# Side-chain replacements in a minibinder against the protease Prp

The target was Prp, a ribosomal processing cysteine protease from Oscillospiraceae. Its binding site was a largely helical surface on which nonpolar side chains lay among polar and acidic ones.

The target sequence, possibly one domain of the protein: MIKARFCRQNGQVVQFRCSGHAGYADRGQDIVCAAVTSAVQMTANALTECAHLPAVVTATEGEIAIEYTGGGKTAQILFDSLHLQLTLLMQDHPKHIQVTDTEV

The starting binder, 94 residues long: SSEEIRRLAAELAEEIETGEGEESRERIYELLKRIAELIAERIKTESDPLKRKLFEYLLELIELFAELIRSNPDASQEVFQAALNAVQLVVFFQ

In silico complex, binder last:
Amino acid sequence: MIKARFCRQNGQVVQFRCSGHAGYADRGQDIVCAAVTSAVQMTANALTECAHLPAVVTATEGEIAIEYTGGGKTAQILFDSLHLQLTLLMQDHPKHIQVTDTEV
Amino acid sequence: SSEEIRRLAAELAEEIETGEGEESRERIYELLKRIAELIAERIKTESDPLKRKLFEYLLELIELFAELIRSNPDASQEVFQAALNAVQLVVFFQ
Repeated sequence: MIKARFCRQNGQVVQFRCSGHAGYADRGQDIVCAAVTSAVQMTANALTECAHLPAVVTATEGEIAIEYTGGGKTAQILFDSLHLQLTLLMQDHPKHIQVTDTEV
Repeated sequence: SSEEIRRLAAELAEEIETGEGEESRERIYELLKRIAELIAERIKTESDPLKRKLFEYLLELIELFAELIRSNPDASQEVFQAALNAVQLVVFFQ
């Protein structure tokens, strides 16, 4: 199961974490994993290469994180788009992805 | 129109992977503009308000990425990948 967590501070997303690989267990999980990878890559590249924001992107074995505390409309549009993509994915594949929101 | 978006997405992926130089950048720009037109039409027929909102976000981002690619001959590969990812997400959710 893929687990995606959005952490908010004062209503703004400041951290996104995604963990749990579908691996080779299920073809349905492979499709979900590909969509999540594409969504996260677009968000990271758009933040750092298109908008030139100093977001910190960290990739470790089994987890990717995007952190940005600078606020602003562009970053929040990108994070809200990511959240919507993963929420729609969870609606269609509830056994393969879980999206949670945390206020810190 | 969904099948045409999928076909053009495959052409875009191929061009990004194999193309080089200014002529390739022009073809990528034209593909993105054509895909954007088809997505705008697809939005008009989407009855799910969340999917419609997602397609509106992705359309806006695709148009932004296309203009960055056109106006910046030194655009990094990550810009091309972001554009391709946005198109692939439309294909996935439609």

The binder presented its third and fourth helices to the site. Helix 3 ran from target L84 and L88 past M42 to C50, and helix 4 returned from target E49 toward A35 and I31. All structures were computed, and every verdict on binding came from prediction rather than measurement.

Each mutant was made from the incumbent, the best design so far, and compared with it. Replacements always refer to the binder.

## L54F+L61E

Predicted engagement of the target by the L54F+L61E mutant waned sharply. In helix 3, binder L54 had rested on target L84, Q85 and L88, and binder L61 on target L78. The mutant could not be placed reliably. Either a bulky ring or a charge in nonpolar surroundings may have been responsible.

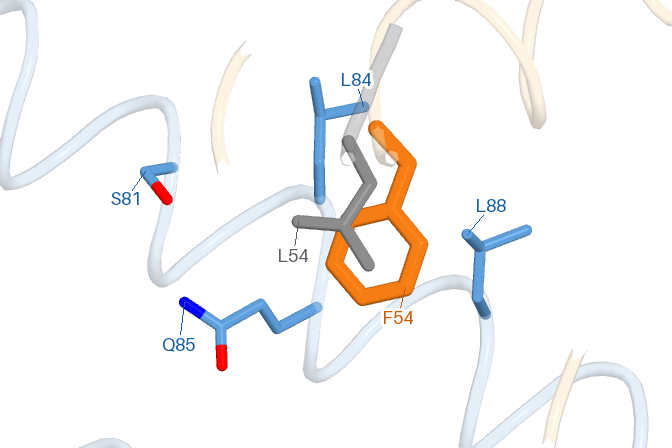
L54F beside target L84, Q85 and L88, with the old side chain gray, the new one orange and target residues blue. Each close-up shows one of several predicted models, with close polar atoms joined by dashes; the text counts only contacts that most of the models share.

## L54M+F65Y+L89F

L54M+F65Y+L89F could be called a heavy loser in predicted binding. Binder F65 had lain against target A46 and C50, and binder L89, in helix 4, against target S38, A39, M42 and Q85. No dependable complex emerged to separate these changes from the methionine at binder position 54.

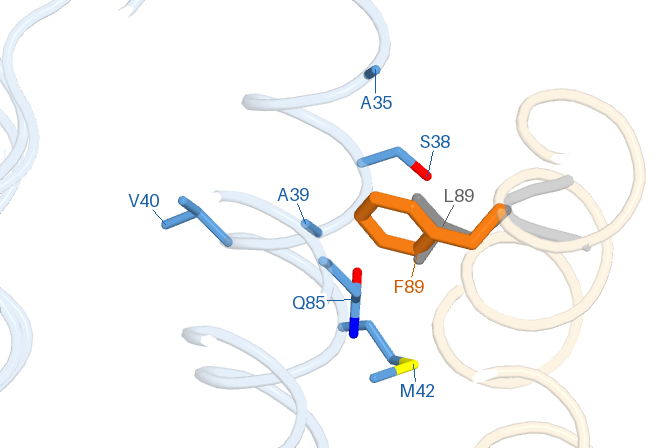
L89F, overlaid on the incumbent's pose, near target S38, A39, M42 and Q85.

## A86Q

The A86Q mutant was classified as reducing predicted affinity. Binder A86, in helix 4, had only grazed target M42, and with glutamine the binding geometry became uncertain. The position probably offered little room for a longer, polar side chain.

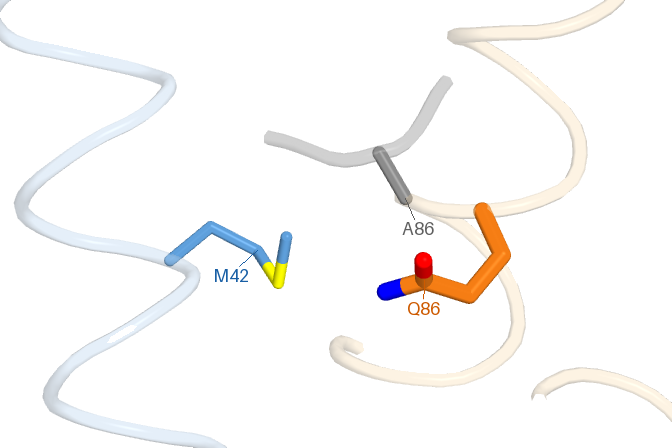
A86Q beside target M42.

## L50Y+L89Y

Carrying L50Y+L89Y, the binder was predicted to bind far less well than the incumbent. Binder L50 had met target L84 and L88, while binder L89 had sat over target S38 and A39. The mutant found no convincing fit, perhaps because tyrosine was too large or polar for one of these sites.

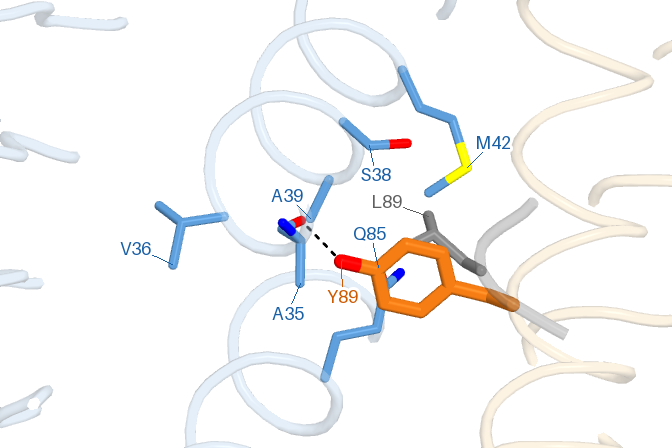
L89Y near target A35, S38, A39 and M42.

## S76G+Q88Y+L89F

S76G+Q88Y+L89F was annotated as strongly reducing computed affinity. Binder S76, in a loop, had brushed target E49, and binder Q88 had brushed target S38. The new contacts were unresolved. Phenylalanine at binder position 89 was again a suspect, as were the added tyrosine and a more flexible loop.

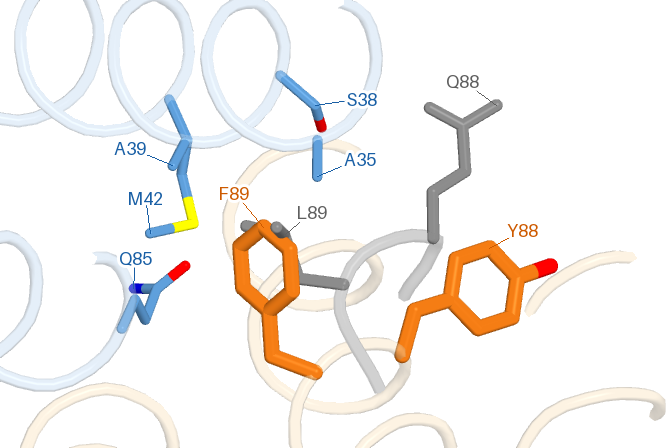
L89F and Q88Y near target A35, S38, A39 and M42.

## A82K+Q88Y

Modelled engagement by the A82K+Q88Y mutant fell steeply. Binder A82, in helix 4, had made glancing contact with target M42 and N45, and no trustworthy arrangement survived the change. A long, charged lysine may have crowded that spot, although Q88Y could also have contributed.

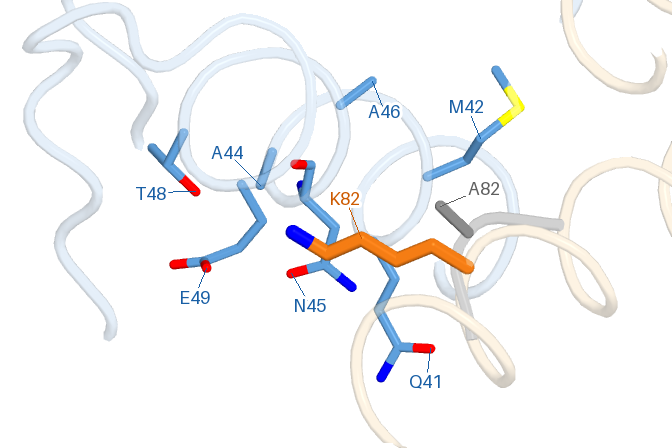
A82K, overlaid on the incumbent's pose, near target Q41, M42, N45 and A46.

## F65M+F92M

F65M+F92M counted as a marked loser in predicted binding. The rings had occupied opposite ends of the interface, binder F65 on target A46 and C50, and binder F92 on target I31, A35 and L89. The mutant lacked a credible docking, suggesting that flexible methionine could not stand in for at least one ring.

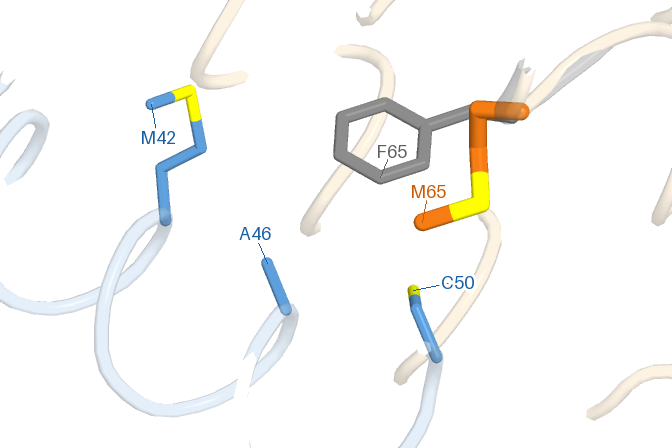
F65M, overlaid on the incumbent's pose, near target M42, A46 and C50.

## N85L+F92W

Prediction classed the N85L+F92W mutant as strongly affinity-reducing. Binder N85, in helix 4, had leaned on target M42, ordinarily an agreeable partner for leucine, yet the complex became ill-defined. Losing the amide or enlarging the ring beside target I31 and A35 might have explained this.

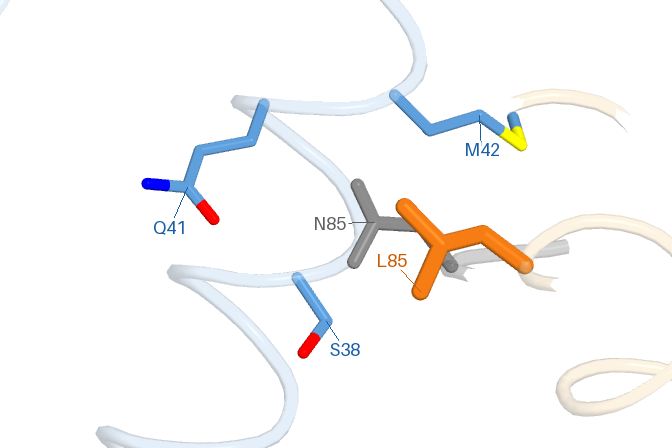
N85L near target S38, Q41 and M42.

## Y57K+E78W+L89Y

With Y57K+E78W+L89Y, expected binding was severely impaired relative to the incumbent. Binder Y57 had covered target I77, S81 and L84, and binder E78 had touched target N45 and E49. One broad ring was removed while helix 4 gained bulk at positions 78 and 89, and no reliable model showed which change mattered.

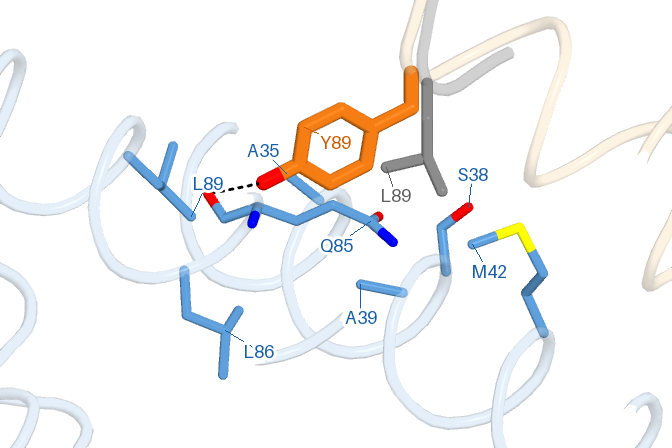
L89Y near target S38, A39, M42 and Q85.

## K53Y+V79Y

The annotation for K53Y+V79Y was a large loss of predicted affinity. Binder K53 had lain along target L84, and binder V79 against target C50. Neither tyrosine could be located with confidence, but a site suited to compact valine may have been too tight for a ring.

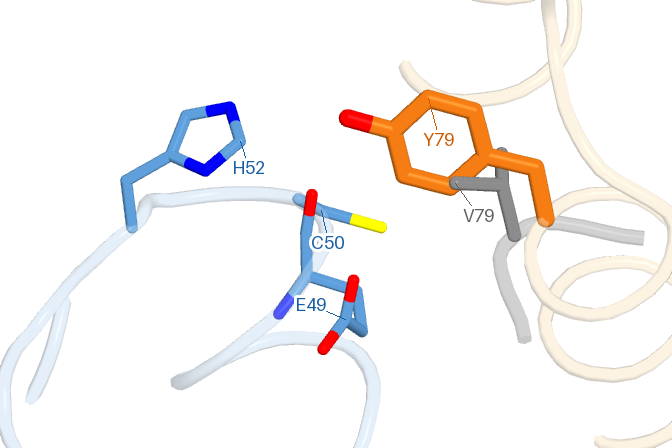
V79Y, overlaid on the incumbent's pose, near target E49, C50 and H52.

## L58F+S76Y

Computed engagement by the L58F+S76Y mutant weakened greatly. Binder L58, midway along helix 3, had pressed on target M42, whereas binder S76 had scarcely reached target E49. The mutant had no well-supported orientation. Both replacements added volume, making crowding a plausible cause.

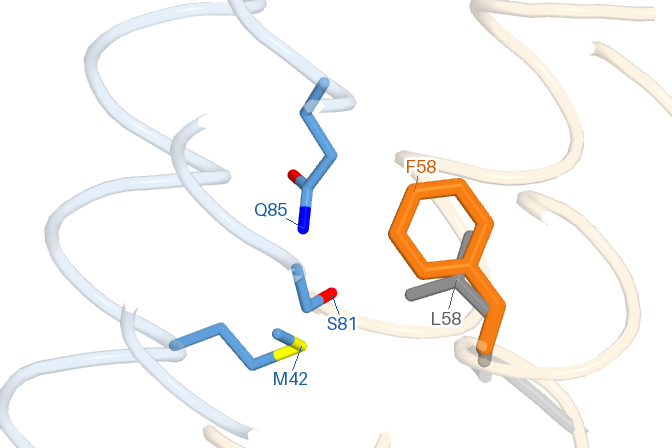
L58F, overlaid on the incumbent's pose, near target M42, S81 and Q85.

## L50Y+L54E+F93Y

L50Y+L54E+F93Y was a loser by a wide margin in predicted binding. Binder L50, L54 and F93 had converged on target L88, and their successors could not be positioned securely. Hydroxyls and a carboxylate would presumably have been costly to bury there. The starting design remained the incumbent.

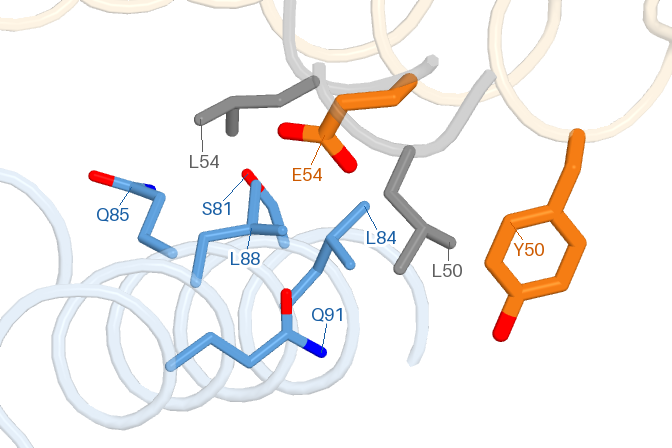
L54E and L50Y near target L84, Q85, L88 and Q91.

## L68E

The L68E mutant was classified as enhancing predicted affinity. Binder L68, in helix 3, had rested on target C50, and glutamate instead formed a hydrogen bond to target H52. That polar pairing apparently outweighed the loss of contact between binder L89 and target A39, and between binder F92 and target I31. This mutant became the incumbent.

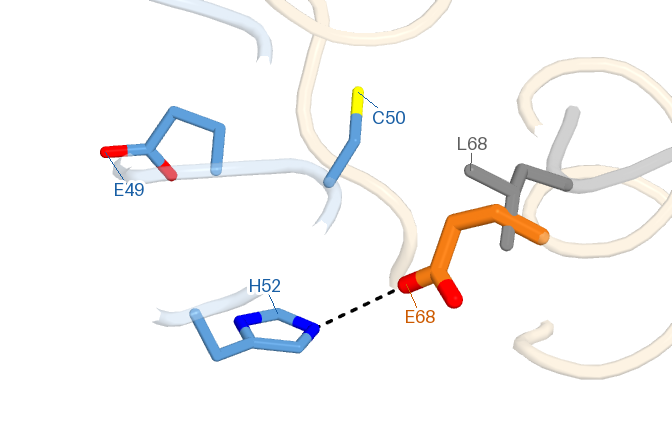
L68E near target E49, C50 and H52.

## L61Y+E68Y+L89S

Carrying L61Y+E68Y+L89S, the binder fell far below the new incumbent in modelled binding. Binder L61 had contacted target I77 and L78, binder E68 target H52, and binder L89 target M42 and Q85. With no firm structure for the mutant, crowding, loss of the carboxylate and a cavity left by serine all remained possible causes.

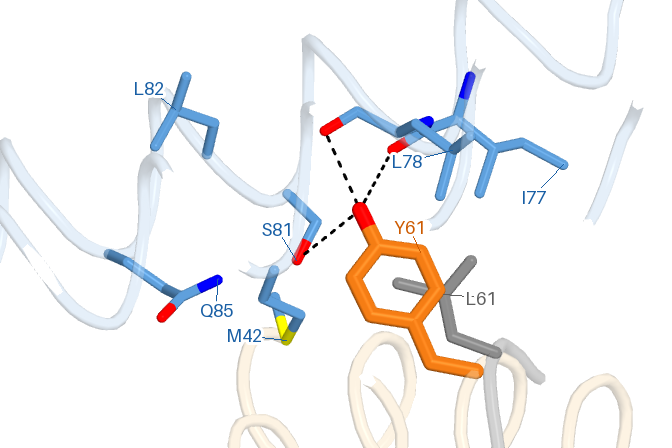
L61Y near target M42, I77, L78 and S81.

## F65Y+E68R

F65Y+E68R was annotated as sharply lowering expected affinity. Arginine reversed the charge of the binder residue that had bonded to target H52, and tyrosine added a hydroxyl to the ring facing target A46 and C50. Either might have unsettled the complex, whose geometry was left in doubt.

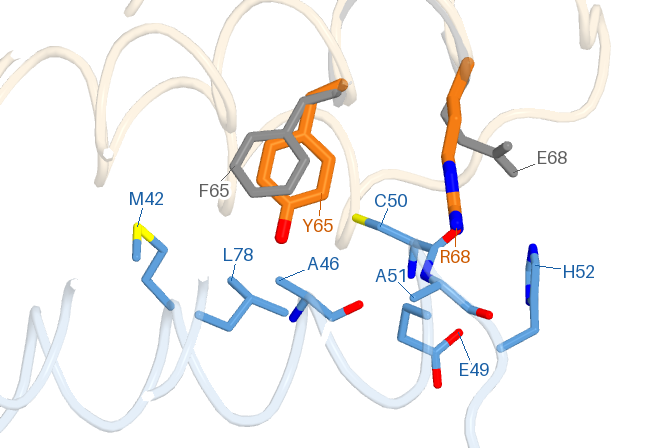
F65Y and E68R, overlaid on the incumbent's pose, near target A46, C50 and H52.

## D48S+L54M

Predicted engagement by the D48S+L54M mutant intensified. Binder position 48, in a loop, had no lasting target contact before or after, and binder M54 kept leucine's partners, target L84, Q85 and L88. Elsewhere, binder L61 and A82 settled against target M42, and binder N85 gained a hydrogen bond to target S38. Binder E68 lost its bond to target H52, while binder L61 and L89 parted from target I77 and Q85, respectively.

The unbranched methionine may have let the helices reseat, although its effect was not separated from that of D48S. Both were carried forward.

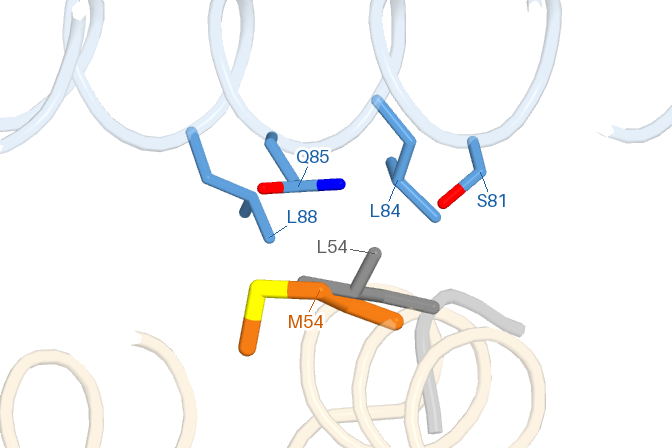
L54M near target S81, L84, Q85 and L88.

## E78S

E78S had to be called a heavy loser in computed binding. Binder E78, early in helix 4, had lain against target N45 and E49 despite sharing the latter's charge. Serine still touched target E49 but no longer reached target N45, and the bond from binder N85 to target S38 disappeared. Glutamate's reach seemed to be worth more than relief from repulsion, and it was retained.

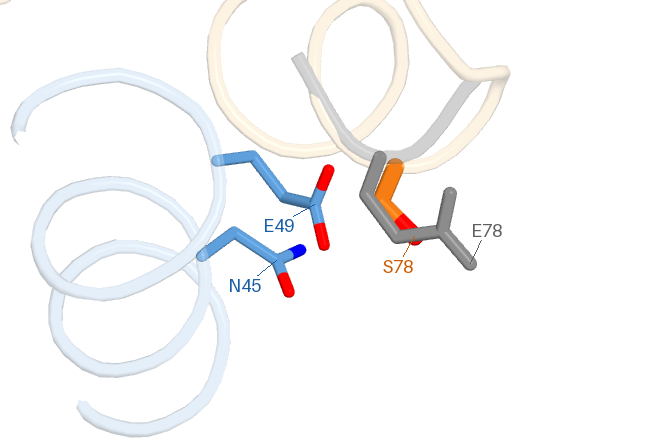
E78S beside target N45 and E49.

## E26R+E60A+Q88F

Prediction classed the E26R+E60A+Q88F mutant as affinity-enhancing. Binder positions 26, in helix 2, and 60, in helix 3, made no persistent target contact in either form, and binder F88 gave up glutamine's faint touch on target S38. Direct contacts therefore did not explain the gain.

Elsewhere, binder L64 and E68 came to rest on target C50, and binder E78 gained a backbone hydrogen bond with target N45. Binder L61 left target L78, binder V79 left target E49, and binder N85 lost its bond to target S38. All three replacements joined the incumbent.

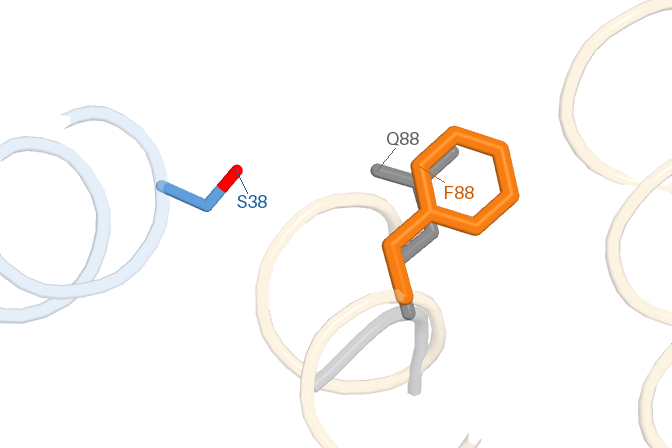
Q88F near target S38.

## F65W+A82V+N85Y

Bearing F65W+A82V+N85Y, the binder was greatly impaired in predicted binding compared with the incumbent. The original side chains had all touched target M42, and binder N85 had also hydrogen-bonded to target Q41. No secure binding mode remained, possibly because the larger replacements overfilled the space around that methionine.

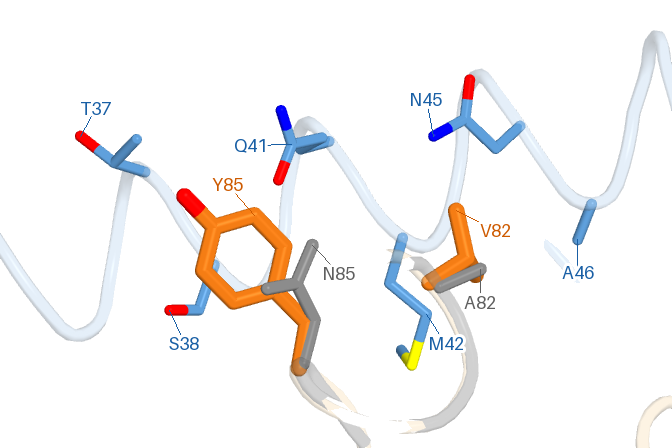
N85Y and A82V, overlaid on the incumbent's pose, near target S38, Q41, M42 and N45.

## The resulting design

The best design carried E26R+D48S+L54M+E60A+L68E+Q88F. It was predicted to bind far better than the starting binder, and its interface was modelled with confidence.

Its sequence: SSEEIRRLAAELAEEIETGEGEESRRRIYELLKRIAELIAERIKTESSPLKRKMFEYLLALIELFAEEIRSNPDASQEVFQAALNAVFLVVFFQ

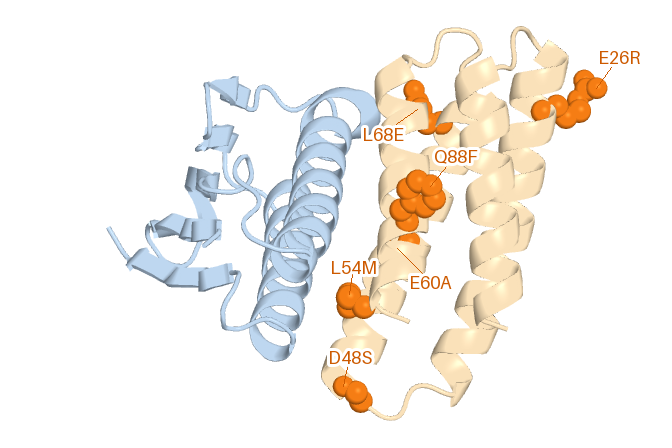
The final complex, with the target pale blue, the binder pale orange and side chains that differ from the start as orange spheres.

## What the predictions favored

The predictions favored a closely fitted nonpolar core. Binder L58, L61, A82 and L89 surrounded target M42, while binder L50, K53, M54 and Y57 covered the patch around target L84, with leucine or methionine acceptable at position 54. Phenylalanines closed the ends, binder F65 on target A46 and C50, and binder F92 and F93 around target L89.

At the margins, the favored side chains were polar. Glutamate was preferred to leucine at binder position 68, although its bond to target H52 did not last, and to serine at position 78, despite a nearby like charge. In the final model, binder S76 and N85 hydrogen-bonded to target E49 and Q41, respectively.

The predictions disfavored glutamine at binder position 86 and shortening of binder E78. They also went against every mutant that replaced binder F65, L89 or F92, enlarged binder A82, or put a charge at binder position 54 or 61, although those changes were tested only in combination. On the whole, they favored preserving the size and nonpolar character of the core while making adjustments around it.